A minibinder against a plasmid maintenance system killer protein

The binder covered a largely helical surface of the plasmid maintenance system killer protein from Cryobacterium frigoriphilum, where arginines, lysine and glutamates lay around a leucine and a phenylalanine. Two helices of the 77-residue binder rested on this patch. All structures and effects described here came from comparing computed models, and none was measured.

Target sequence: MGGGCREVRYDDADLQRLATDADFHMLRYGRDLKRSFRKAIGLLESSSSQAELRNFRGLRLLLLKGDLKGPHSVRLNPQWRLIIEFRTNAQHQEILVIKIVDYH

Starting binder: QEEEEDEEDLSDEEQDKLDAKKLKKPFKEELKKFRKTKSKRKKAAHRLRLRRLYKAIMMLLNGKDEEIKRQYKEVNQ

Each round altered the incumbent, the best design up to that point. Substituted residues belonged to the binder, and the partners they touched belonged to the target.

1. Leu60Ile changed a second-helix residue that lay against Lys39 and Leu43. The variant was predicted to be less able to bind the target. No reliable pose emerged, but branching nearer the backbone may have fitted this spot poorly.

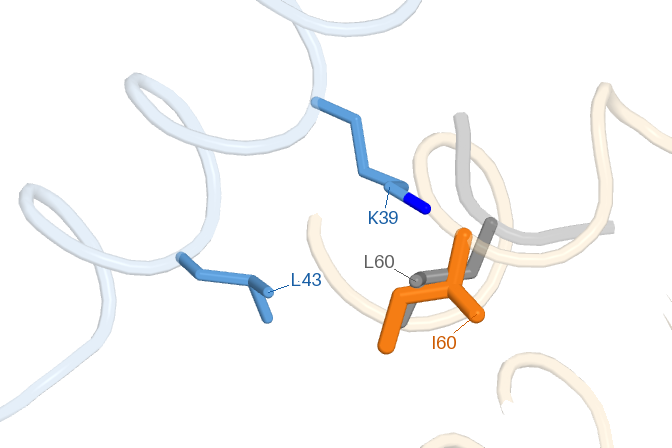
Leu60Ile beside target Lys39 and Leu43, with the old side chain gray, the new one orange and target residues blue. These views use one predicted model apiece and draw its polar contacts as dashes; the description keeps to bonds found in a majority of the models.

2. Asp16Glu and Leu23Phe altered the first helix, where Asp16 formed a salt bridge with Lys39 and Leu23 touched Phe56. The predicted affinity trailed that of the incumbent. The pose was uncertain, and although both side chains had grown, neither could be blamed alone.

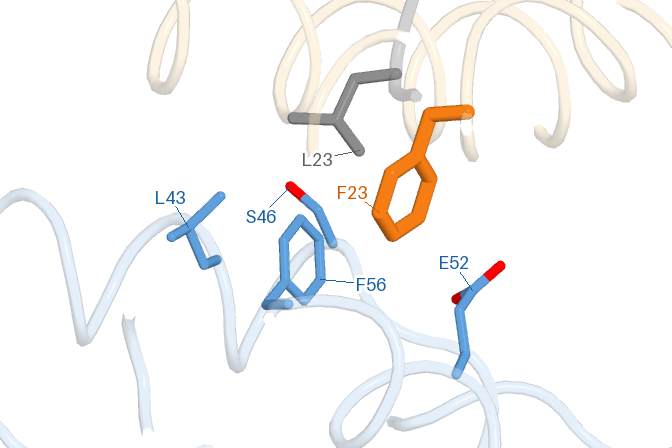
Leu23Phe near target Leu43, Ser46, Glu52 and Phe56.

3. Asp12Asn and Lys55Glu replaced the salt-bridge partners of Arg75 and Glu45, respectively. In sum, the pair was a predicted setback. The binder could not be placed with confidence; neutralizing one charge and reversing another plausibly cost electrostatic attraction.

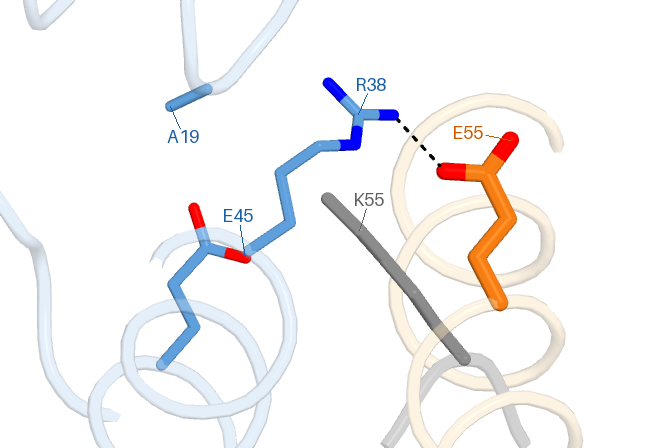
Lys55Glu with target Ala19, Arg38 and Glu45.

4. Leu23Lys put a charge at the Phe56 contact, while Arg52Ala shortened a second-helix residue that grazed Arg6, Glu45 and Ser46. The result was likely a poorer binder than the incumbent. No dependable pose was found, though lysine may have been ill suited to a hydrophobic contact.

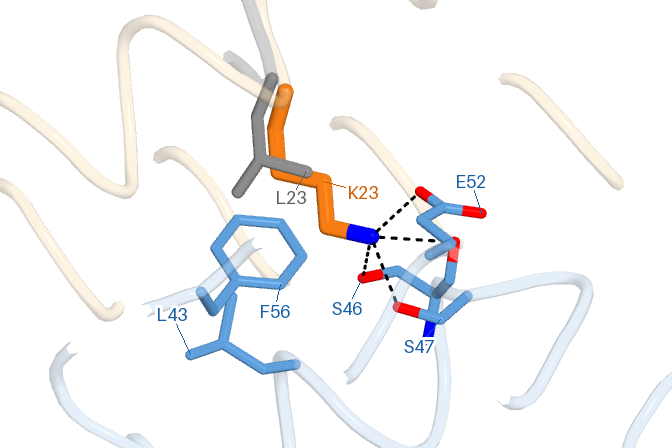
Leu23Lys near target Leu43, Glu52 and Phe56.

5. Leu53Ile modified a second-helix residue that only brushed Ser46. Predicted affinity rose, and the variant became the incumbent. Isoleucine touched Ser46 just as lightly, but the binder's Arg52 now lay against Glu45 and its Asn62 hydrogen-bonded to Arg35. The benefit was probably indirect, through a small adjustment of the helix.

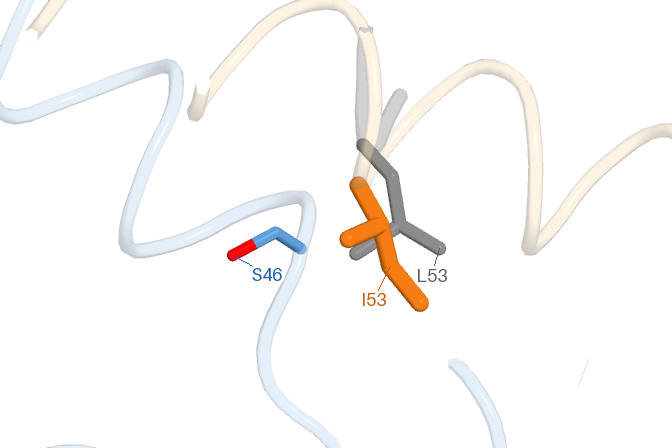
Leu53Ile beside target Ser46.

6. Leu23Phe and Leu60Tyr put aromatic rings in place of the leucines touching Phe56 and the Lys39–Leu43 patch, respectively. This was expected to leave the binder far less able to bind. The model settled on no trustworthy pose, perhaps because one or both rings crowded the interface.

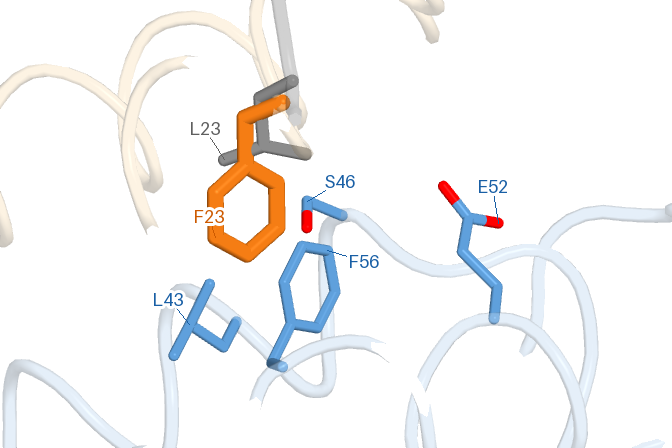
Leu23Phe, overlaid on the incumbent's pose, near target Leu43 and Phe56.

7. Asp12Trp replaced the partner of Arg75, and Leu60Trp the leucine on Lys39 and Leu43. Computed affinity fell far short of the incumbent's. Trp12 spread across Arg75 through Pro78, while Trp60 kept both partners and hydrogen-bonded to the Lys39 backbone. However, the salt bridge to Arg75 disappeared, as did contacts made by the binder's Asp16, Ala56 and Asn62, suggesting that the bulk disturbed the neighboring fit.

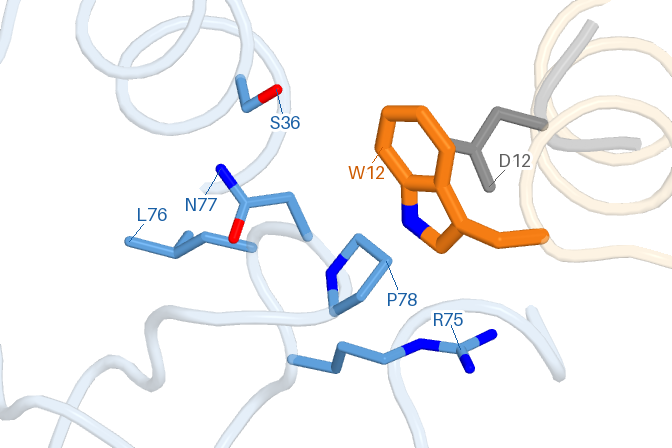
Asp12Trp with target Ser36, Arg75, Leu76, Asn77 and Pro78.

8. Arg49Asn changed a second-helix residue with no persistent target contact. It amounted to a predicted setback. Asparagine found no steady partner either, so the contacts left the result unexplained.

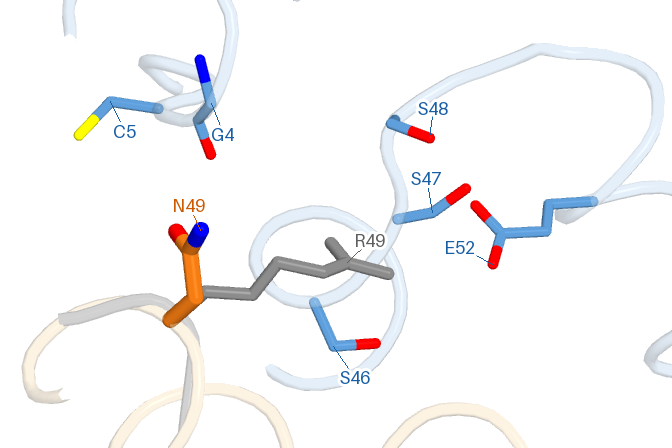
Arg49Asn near target Gly4, Cys5, Ser46 and Glu52.

9. Asp16Gln and Asp19Val removed two first-helix acids. Asp16 had paired with Lys39, while Asp19 had touched Phe56 and hydrogen-bonded to the backbone of Arg57 and Gly58. The variant was likely a much poorer binder. Its pose was unresolved, but glutamine could not form a salt bridge, nor valine side-chain hydrogen bonds, and either loss may have mattered.

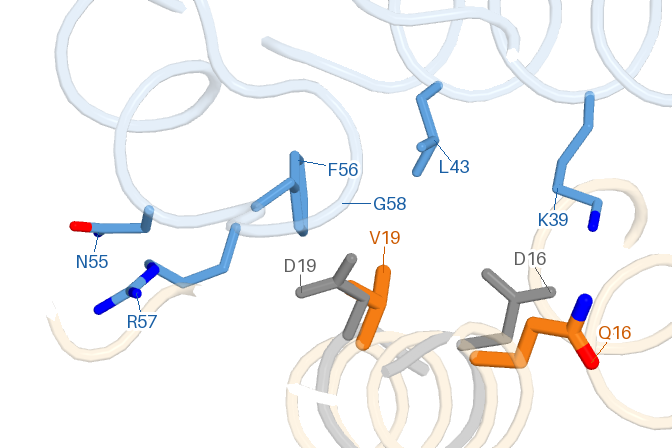
Asp16Gln and Asp19Val, overlaid on the incumbent's pose, near target Lys39, Phe56, Arg57 and Gly58.

10. Arg52Asn and Leu60Val shortened residues that rested on Cys5 and Glu45, and on Lys39 and Leu43, respectively. Modelled affinity fell. Asn52 only skimmed Glu45 and Ser46, and Val60 kept Lys39 alone. The binder shifted, gaining salt bridges to Arg35 and Lys39 but losing contact with Arg57, Gly58 and Arg75. The shorter side chains may have failed to hold the second helix in place.

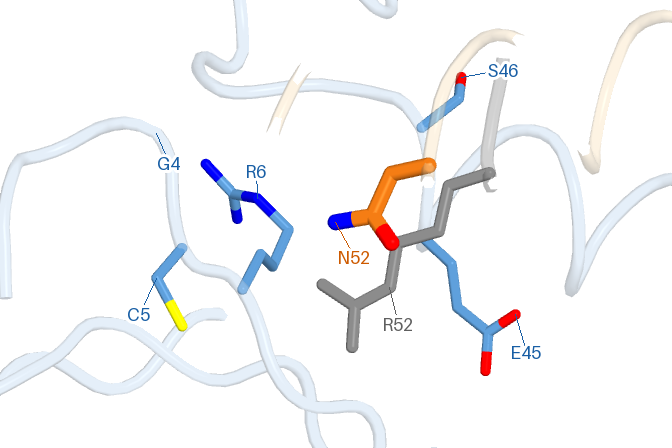
Arg52Asn near target Cys5, Glu45 and Ser46.

11. Asp16Leu exchanged the acid paired with Lys39 for a hydrophobic side chain. The variant was thought to be less able to bind. Leucine made only glancing contact with Lys39, Leu43 and Gly58, and the binder's Gln15 and Asn62 lost contacts too. As a lone substitution, it gave the clearest evidence for the value of this salt bridge.

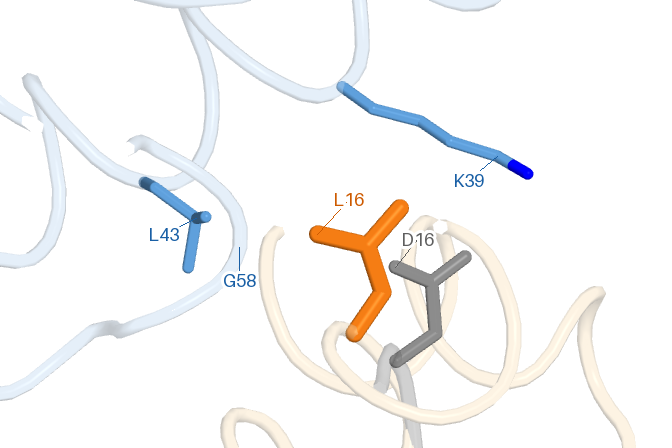
Asp16Leu with target Lys39, Leu43 and Gly58.

12. Glu5Ile changed a loop residue with no steady partner, and Asp19Asn neutralized the acid touching Phe56 and the Arg57–Gly58 backbone. Predicted affinity exceeded that of the incumbent, and both were retained. Ile5 remained unengaged, whereas Asn19 lay against Leu43 and Phe56. Its backbone hydrogen bonds were gone, along with the Arg75 salt bridge and the close fit of the binder's Gln15. A neutral amide may have suited the hydrophobic patch better, although its effect was not isolated.

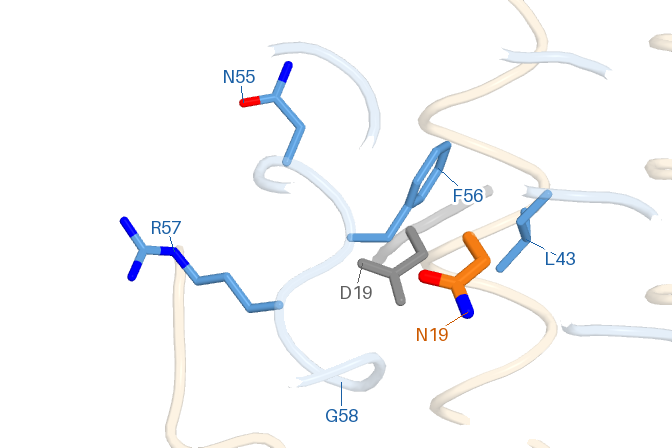
Asp19Asn among target Leu43, Phe56, Arg57 and Gly58.

13. Arg49Glu reversed the charge of a residue that by now touched Cys5 and formed a salt bridge with Glu52. The computed verdict was a setback. Glutamate merely brushed Gly4, Cys5 and Ser46, and was probably repelled by its former partner.

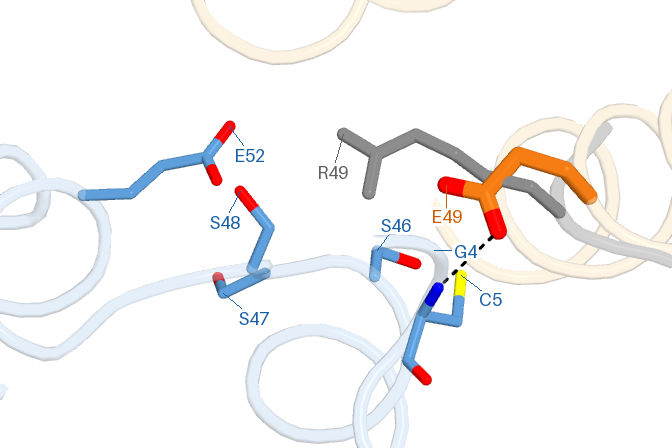
Arg49Glu near target Gly4, Cys5, Ser46 and Glu52.

14. Asn19Glu returned an acid to the Leu43–Phe56 contact, and Ile53Leu restored the original residue beside Ser46. This was likely a far poorer binder than the incumbent. No credible pose remained. The result fitted rounds 5 and 12, without showing which substitution cost more.

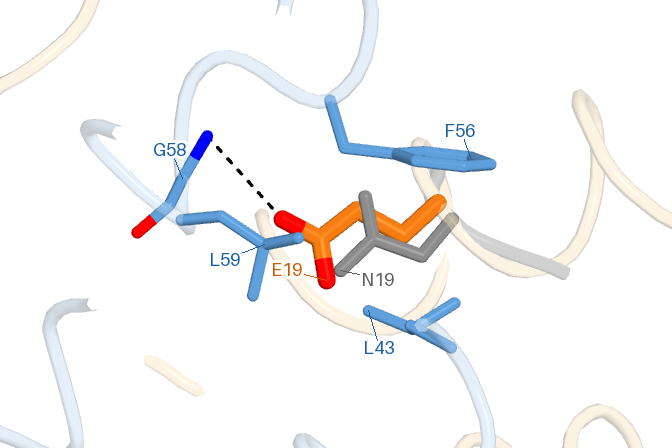
Asn19Glu near target Leu43, Phe56, Gly58 and Leu59.

15. Gln15Phe replaced a first-helix residue that grazed Gly58, and Gly63Glu a loop residue with no lasting contact. Expected affinity dropped. Phe15 settled on Arg57 and Gly58, and the binder's Leu18 and Asn19 also reached Arg57, but Asn19 left Leu43. Glu63 found no partner. Either the trade of contacts or the loss of a flexible glycine could have been responsible.

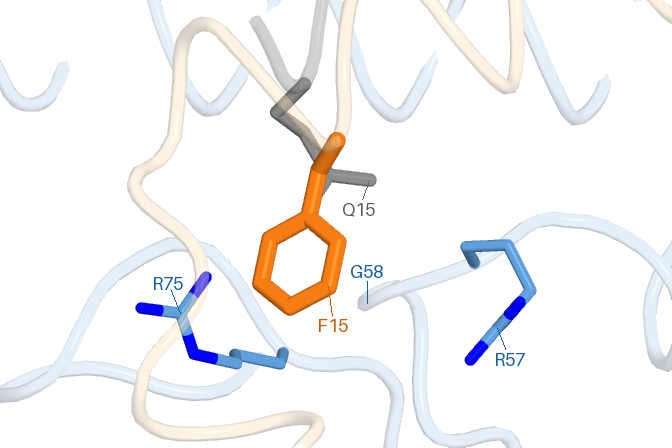
Gln15Phe with target Arg57, Gly58 and Arg75.

16. Pro26Lys changed a first-helix residue without a steady partner, while Arg49Asn removed the arginine on Cys5 and Glu52. The variant was predicted to be better able to bind and became the incumbent. Lys26 took over the salt bridge to Glu52 and hydrogen-bonded to the backbone of Gly4 and Ser46. Asn49 lay against Gly4 and Cys5, and the binder's Ile53 reached Cys5. Because Arg49Asn alone had fared worse on an earlier incumbent, the lysine probably drove the gain, perhaps with asparagine making room for it.

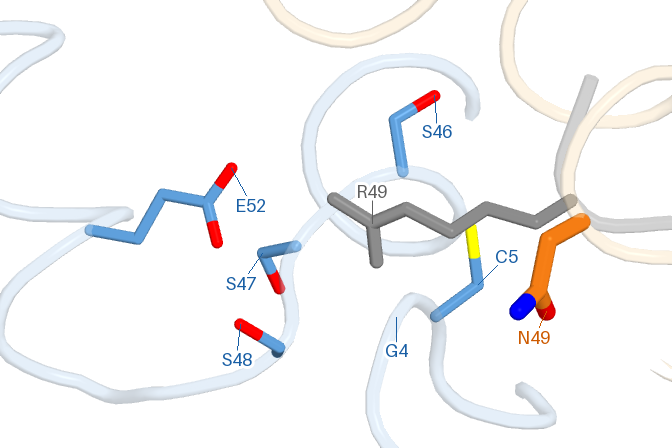
Arg49Asn with target Gly4, Cys5, Ser46 and Glu52.

17. Gln15Phe, beside Gly58, was combined with Lys22Leu, at a first-helix residue that touched Phe56 and hydrogen-bonded to the Asn55 backbone. Predicted affinity roughly equalled that of the incumbent, which stayed. Phe15 covered Arg57 and Gly58, Leu22 rested on Asn55 and Phe56 without the hydrogen bond, and the binder's Glu7, Leu18 and Asn19 gained interactions with Arg57. Its Asn19 and Leu23 both lost Leu43, so gains and losses apparently cancelled.

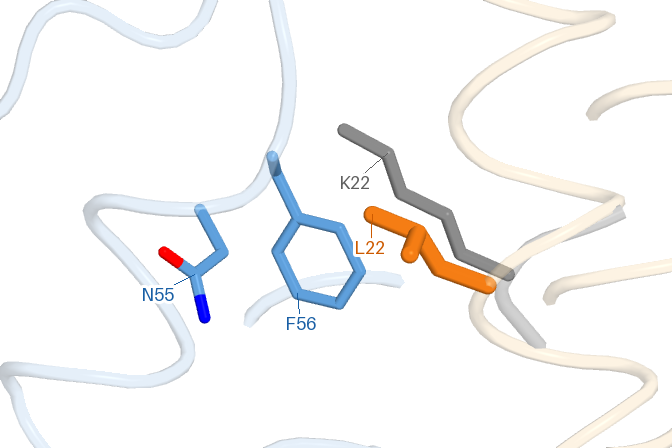
Lys22Leu beside target Asn55 and Phe56.

The best design was that of round 16, carrying Glu5Ile, Asp19Asn, Pro26Lys, Arg49Asn and Leu53Ile. It had a confidently modelled interface and was predicted to bind far better than the starting design.

Final binder: QEEEIDEEDLSDEEQDKLNAKKLKKKFKEELKKFRKTKSKRKKAAHRLNLRRIYKAIMMLLNGKDEEIKRQYKEVNQ

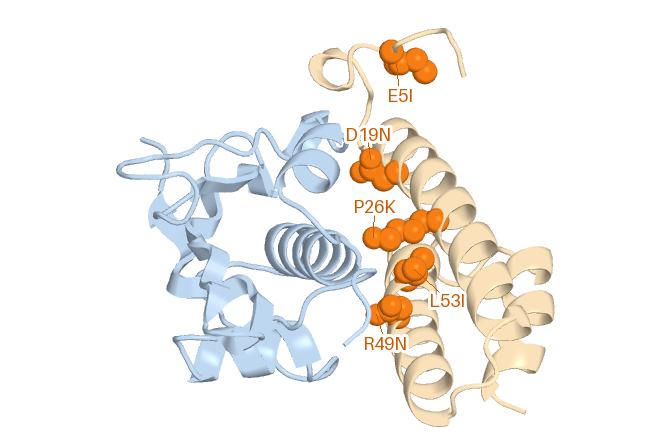
The final complex, with the target pale blue, the binder pale orange and the substituted side chains as orange spheres.

On the binder's first helix, the predictions favored aspartate at 16 for the target's Lys39, with a neutral amide at 19 and leucine at 23 over Leu43 and Phe56. Lysine at 26 served Glu52 and the nearby backbone, and lysine at 22 bonded to the Asn55 backbone. On the second helix they favored leucine at 60 against Lys39, and arginine at 52 and isoleucine at 53 against Cys5, with asparagine at 49 only in the company of Lys26. The binder's Ala56 and Met59 covered the target's Gly42, Arg38 and Lys39, and its Glu7 and Glu8 met Arg57 and Arg60, although these four were never varied.

The models disfavored acids facing the target's glutamates, loss of the Lys39 salt bridge, and every replacement tried at binder positions 23 and 60, though most of these came paired with another substitution. Extra contact with the target's Arg57 brought no predicted gain when contact with Leu43 was lost.